# Nanobody design against a luciferase domain-containing protein

The surface covered by this nanobody was a helical patch on a luciferase domain-containing protein, made up largely of aliphatic side chains, with several polar and basic residues among them.

Target sequence: MGRVTRRHPAVREPAFPYAAQAIDSLRSWPALAPAHHDNGVVFTAEDREIVRFNGRGTAHLHLTRPVLDRLMDVLAKSVHLGLATEPGWVVISLEDSMDLHALLALVSVAIKANAEPPAEETVTDGMTSRG

Starting nanobody: QVQLQESGGGLVQAGDSLRLSCAASGRTSSINVMGWFRQAPGKEREFVAGILLSFDITHYADFVKGRFTISRDNVKNTVYLQMNSLKPEDTAVYYCAALEGINLYGRESYVDYWGQGTQVTVSS

The predicted pose of the binder on its target:
Amino acid sequence: MGRVTRRHPAVREPAFPYAAQAIDSLRSWPALAPAHHDNGVVFTAEDREIVRFNGRGTAHLHLTRPVLDRLMDVLAKSVHLGLATEPGWVVISLEDSMDLHALLALVSVAIKANAEPPAEETVTDGMTSRG
Amino acid sequence: QVQLQESGGGLVQAGDSLRLSCAASGRTSSINVMGWFRQAPGKEREFVAGILLSFDITHYADFVKGRFTISRDNVKNTVYLQMNSLKPEDTAVYYCAALEGINLYGRESYVDYWGQGTQVTVSS
């Protein structure tokens, strides 16, 4: 952006190399579009946020509530989890290549889950019981 | 305890197709990924293909993309590897693999259960 805030380039290794590798890989995915913001990047599919990187070592992944409920036990065994603060989202700390590989598999899941969102699904007791 | 049984290996000519099957039995409800590795003589075992069962999401090693397809039976705990346009360098013992985790990007260290292997030999 055009104010005199343009910094000179610095050559350095990424502070969070597995997050950097994830971002580089996801840029090549045709289903995803990157959107940059002040401290990170968000990848969207059809205007739905799929995964967010915040400039630290974590990925925030939108699995949706039904998918997350189904996967929570296996996630706890498979990746380093961070604090989750949003319903249907999971936070993954990208600390090693196992976390990276799991994240890339899970982004595929998230894309599929968000392409046919369960919001149109009639929640049996919730809809019929005025919930 | 999960048991994996491969079938479908054999001797074929270059250019032929072959379909491998792997049936899982035992306590299979904890399995999230199934896939295939192979080991040629004198080489280390290498990843071929994997599938995340509940989502039908697949991943392939670079060397087999376009020629091999992994799939599964919706009703059975069985996965298949359809191998087309086989080459002599595809000669190997093919092992079925199962993971309780979700790491579709295949490393041997992620695998919880192995089959005994099935020989595929491709003659020129």

Numbering runs sequentially along each chain, without an antibody scheme. The starting design met the target through F55 and I57 in CDR2, and I102, L104, Y105, R107 and Y110 in CDR3. All structures and binding effects were computed rather than measured, and may be mistaken.

1. The first round examined S54V and F55M in CDR2 with G101I in CDR3, and predicted binding was enhanced. S54 had only grazed target R70, whereas valine packed against it. M55 kept the backbone hydrogen bond to target K112 and the contacts with V67 and V109, trading R70 and L71 for packing on K112 and A113. I101 put a side chain against target K77, S78 and M98, where glycine had offered little. Nearby, binder I102 exchanged packing on target S78 for L71, and binder Y110 reached target H101. Added nonpolar contact probably helped, though no single mutation could be credited. All three entered the baseline.

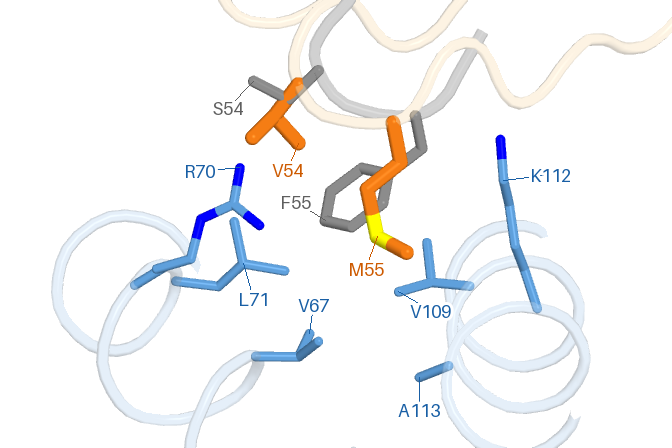
F55M and S54V beside target V67, R70, V109 and K112, with old side chains gray, new ones orange and target residues blue. Here and below, any dashes link polar atoms that lie close in one sampled model; only those that persist from model to model count as bonds in the text.

2. With L52F in CDR2 and N103Q in CDR3, predicted binding went down sharply. Binder L52 had brushed target V109 and N103 had rested on target H101, but the variant could not be placed reliably. Both replacements were larger, so crowding was a possible cause. The baseline stood.

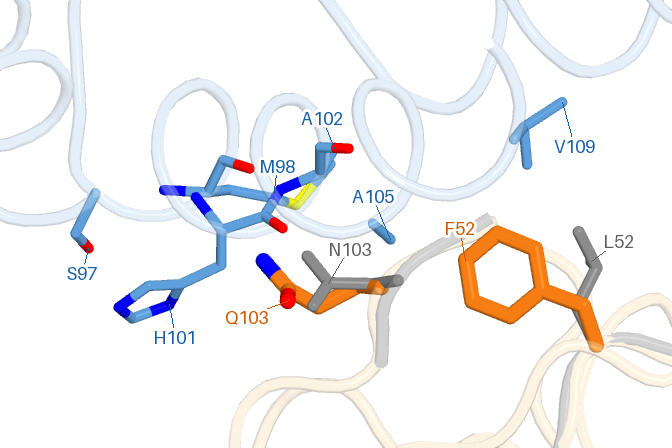
N103Q and L52F, overlaid on the baseline pose, near target H101 and V109.

3. Following I102R, N103Y and R107K in CDR3, the target was predicted to be bound far worse than by the baseline. Binder I102 had sat among target L71, V74 and L106, while N103 and R107 touched target H101 and R107 hydrogen-bonded to S97. No dependable complex emerged, plausibly because arginine brought a charge into a hydrophobic cluster. None was kept.

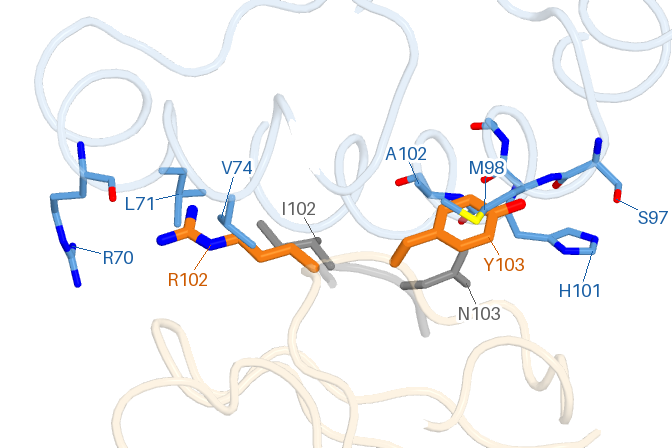
I102R and N103Y, overlaid on the baseline pose, near target L71, V74 and H101.

4. Introducing N103T and Y105A in CDR3 gave an improvement in predicted binding. Asparagine had packed on target H101, while threonine only skimmed target H101, A102 and A105. The new alanine kept the tyrosine's contact with target H101 but lost target L104. These lighter contacts did not explain the gain, although smaller side chains may have let the loop settle more easily. Both mutations joined the baseline.

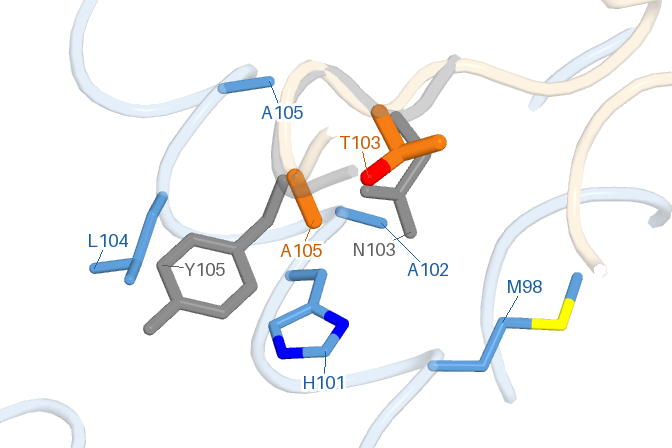
N103T and Y105A beside target H101, A102, L104 and A105.

5. Modelling estimated that M55E, I101G and Y110M greatly diminished binding. Glutamate put a charge where methionine had met target V109, K112 and A113, and glycine removed the side chain lying on target K77, S78 and M98. Binder Y110 had packed on target M98 and H101 and hydrogen-bonded to the latter. Any of these changes could have left the variant without a trustworthy placement, and all were dropped.

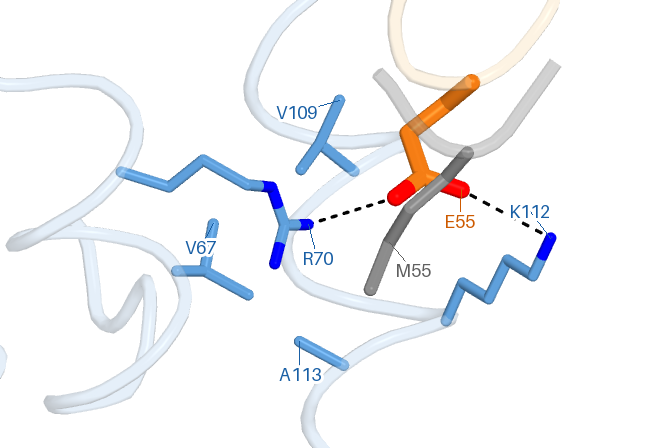
M55E beside target V109, K112 and A113.

6. This round examined L52W, A105G and R107Q, and predicted binding was much diminished. Binder L52 had lightly touched target A105 and V109, while binder A105 and R107 lay against target H101. The new geometry was uncertain. Tryptophan may have been too bulky, or glycine may have loosened CDR3. The baseline was retained.

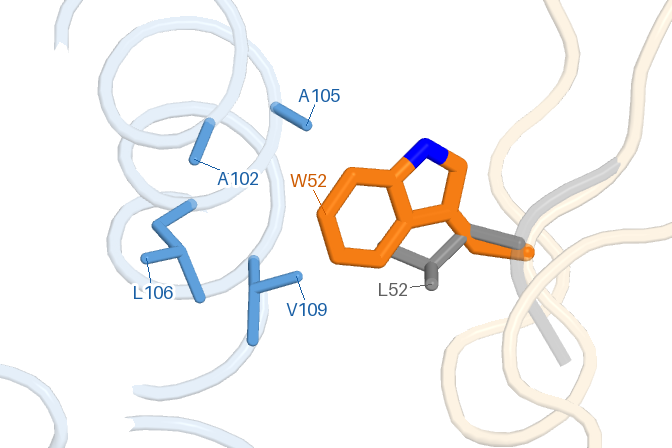
L52W, overlaid on the baseline pose, near target A105, L106 and V109.

7. With I101G, I102V and T103N, computed binding fell steeply. Two mutations restored starting residues, while valine shortened the side chain that had reached target L71, V74 and L106. No clear binding mode remained, perhaps because neighboring binder positions 101 and 102 lost hydrophobic bulk together. The set was discarded.

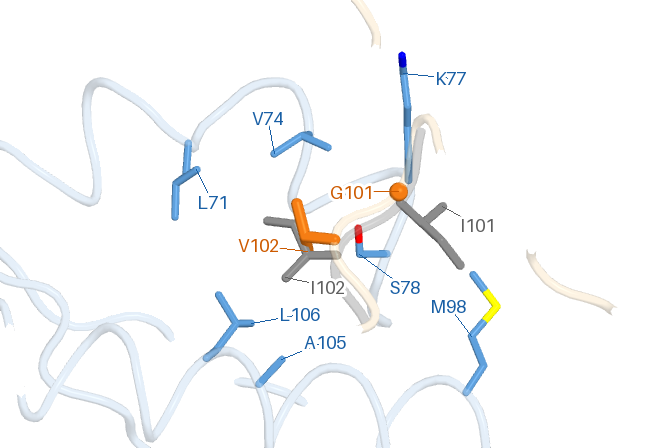
I102V and I101G, overlaid on the baseline pose, near target L71, V74, S78 and M98.

8. After I57D, I102E and T103L, the target was expected to be held far more weakly than by the baseline. Binder I57 had packed on target S108, I102 had occupied the hydrophobic cluster, and T103 had made only glancing contacts. The variant's position was unresolved, but the cost of stripping water from new carboxylates was a plausible explanation. Nothing carried forward.

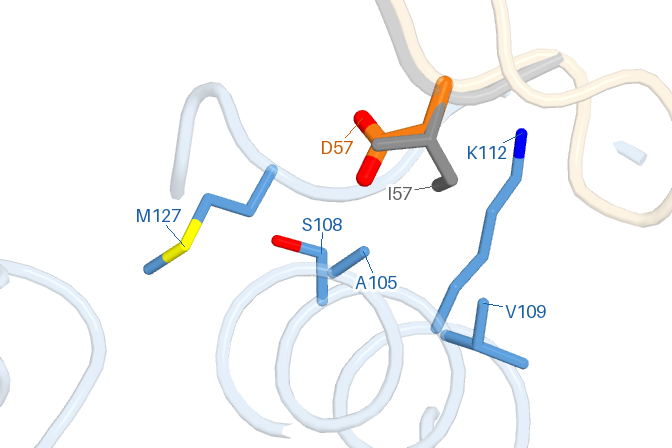
I57D, overlaid on the baseline pose, near target S108, V109 and K112.

9. Introducing R107M and Y110K brought a large decline in predicted binding. Both original residues had contacted target H101, and the tyrosine had also covered target M98. No reliable fit was found, possibly because flexible, charged lysine could not stand in for the aromatic ring. The baseline was unchanged.

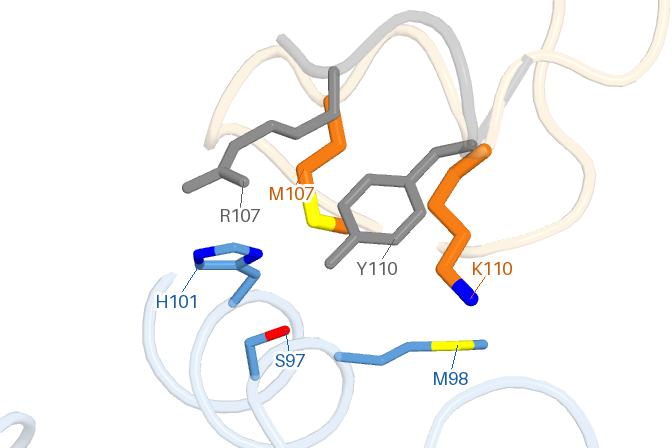
Y110K and R107M, overlaid on the baseline pose, near target S97, M98 and H101.

10. The calculations estimated that L52Y and I102Y severely weakened binding. Leucine had sat at the edge of target A105 and V109, and isoleucine against target L71, V74 and L106. Broad rings with polar hydroxyls may have fitted these nonpolar spaces poorly, though there was no credible complex to inspect. Neither was adopted.

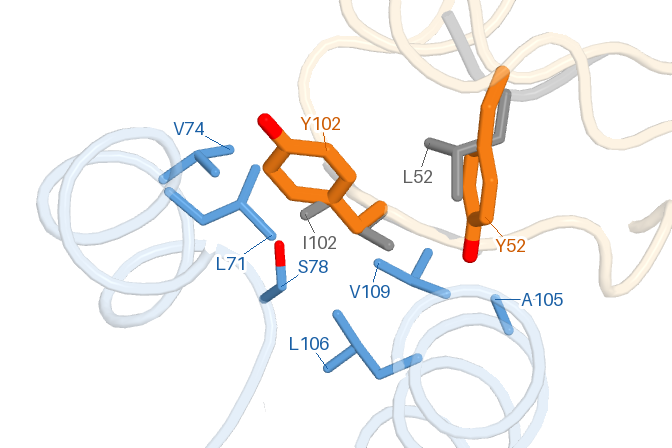
I102Y and L52Y, overlaid on the baseline pose, near target L71, V74, L106 and V109.

11. Here N32S in CDR1 was examined with V54S and L104F, and modelled binding was greatly reduced. Binder N32 had packed on target V74, V54 on target R70 and L71, and binder L104 on target A105. The new contacts were uncertain, but the serines may have surrendered packing while phenylalanine crowded the helix. The baseline remained.

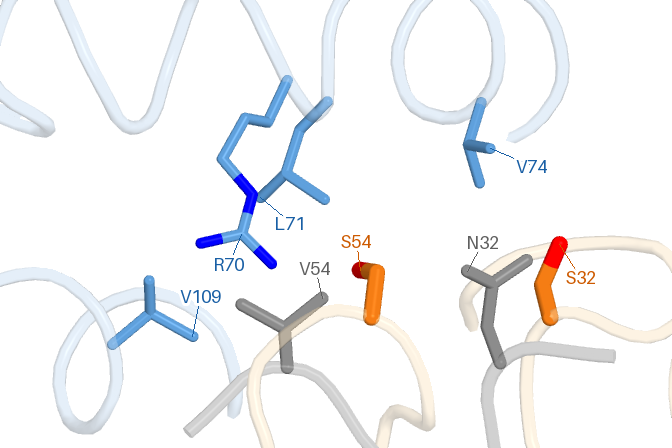
V54S and N32S beside target R70, L71 and V74.

12. With I101V and I102T, predicted binding dropped a long way. The two isoleucines had together covered target L71, V74, K77, S78, M98 and L106. Both replacements preserved beta branching, yet no convincing arrangement survived, suggesting that side-chain length or nonpolar character mattered here. Both isoleucines stayed.

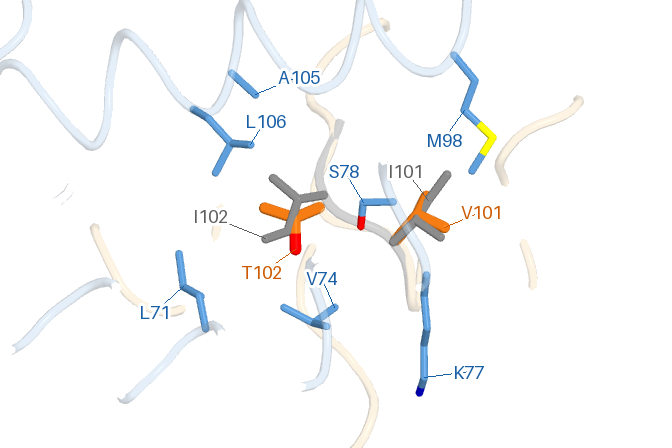
I102T and I101V, overlaid on the baseline pose, near target V74, K77, M98 and L106.

13. Following N32Q, I102V and L104V, the predicted grip on the target was far poorer than the baseline's. Glutamine lengthened the residue on target V74, while the valines shortened those on the hydrophobic cluster and target A105. The variant had no settled orientation. Lost reach was again a candidate, although I102V was not isolated. All three were set aside.

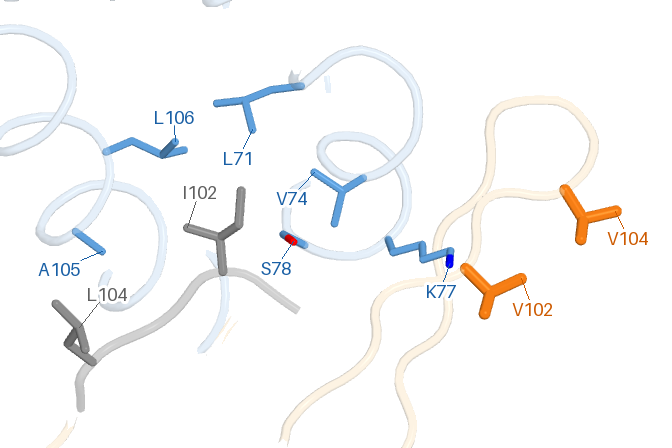
I102V and L104V, overlaid on the baseline pose, near target L71, V74, A105 and L106.

14. Introducing N32I, T103W and R107Q produced a steep decline in computed binding. Binder N32 and R107 had rested on target V74 and H101 respectively, and T103 had just reached target H101, A102 and A105. Tryptophan may have needed more room than that site offered, though the complex was too uncertain to show it. The baseline held.

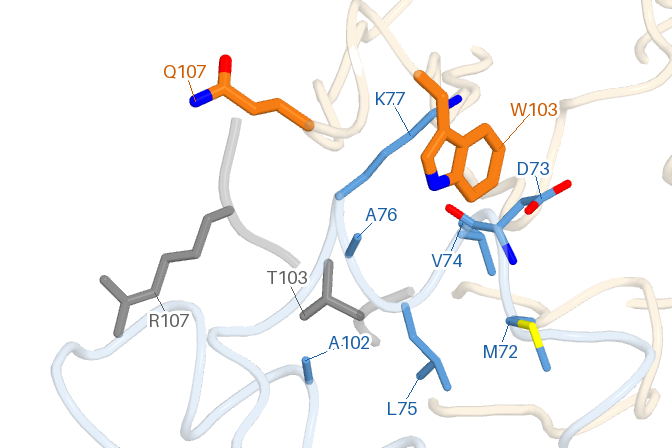
T103W and R107Q, overlaid on the baseline pose, with target V74, K77 and A102.

15. Modelling indicated that T103H and L104M cut binding substantially. Both positions had faced target A105, threonine loosely and leucine closely, and their replacements could not be located with confidence. Histidine's bulk or the loss of leucine's branched shape may have spoiled the fit. Neither was kept.

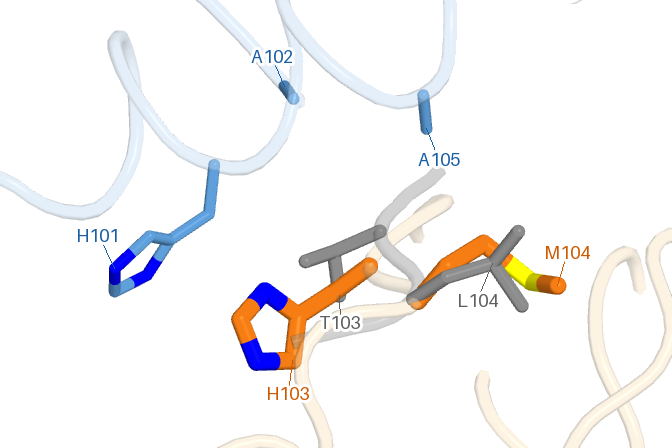
T103H and L104M, overlaid on the baseline pose, near target H101, A102 and A105.

16. This round examined N32L and Y110L, and expected binding was heavily diminished. Asparagine had met target V74, and tyrosine target M98 and H101. No secure placement followed. Leucine offered neither a ring nor a hydrogen-bonding side chain, which may have mattered at position 110, but the CDR1 mutation could also have been responsible. Both were dropped.

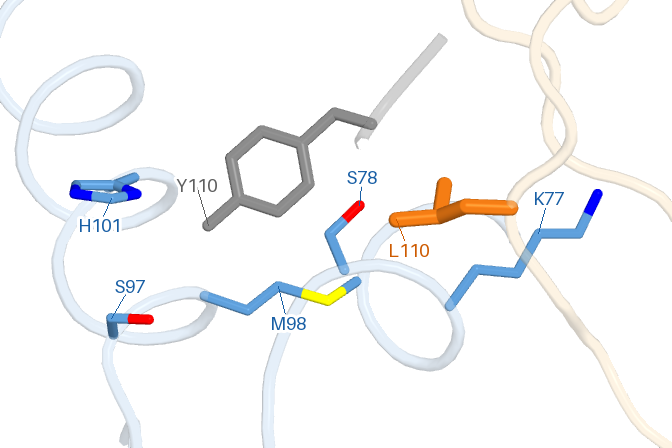
Y110L, overlaid on the baseline pose, near target S97, M98 and H101.

17. With M55D, I57Y and Y110D, predicted binding went far down. Binder M55 and I57 had covered target S108, V109, K112 and A113, and Y110 had covered target M98 and H101. The interface was no longer well defined. Short, charged aspartates probably replaced that packing poorly, even with target K112 nearby. The baseline stood.

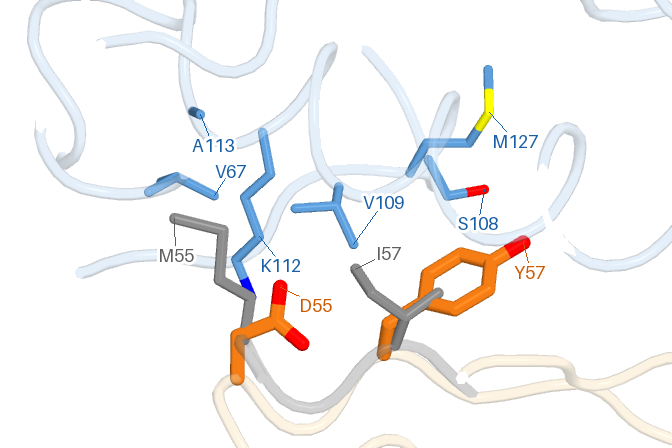
M55D and I57Y, overlaid on the baseline pose, near target S108, V109 and K112.

The best design came from round 4 and carried S54V, F55M, G101I, N103T and Y105A. It was predicted to bind far better than the start, with a confidently modelled interface.

Final nanobody: QVQLQESGGGLVQAGDSLRLSCAASGRTSSINVMGWFRQAPGKEREFVAGILLVMDITHYADFVKGRFTISRDNVKNTVYLQMNSLKPEDTAVYYCAALEIITLAGRESYVDYWGQGTQVTVSS

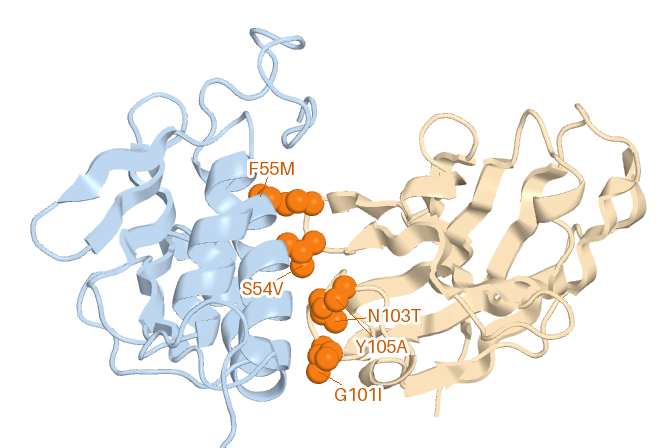
The whole final complex, with the target pale blue, the binder pale orange and side chains that differ from the start as orange spheres.

The predictions favored a binder with closely fitted hydrophobic side chains. In CDR3, that meant I101 on target K77, S78 and M98, and I102 on target L71, V74 and L106, with a backbone hydrogen bond to S78. Binder L104 covered target A105, while R107 and aromatic Y110 met target H101, alongside small residues at binder positions 103 and 105. In CDR2, nonpolar V54, M55 and I57 spanned the surface from target R70 and L71 to S108, V109, K112 and A113, and CDR1 added N32 on target V74.

The predictions disfavored variants with charges at binder positions 55, 57, 102 or 110, aromatic rings at 52 or 102, larger residues at 103, or shortened side chains at 101 and 102. Every round changed several residues at once, so each of these preferences remained an inference from combinations.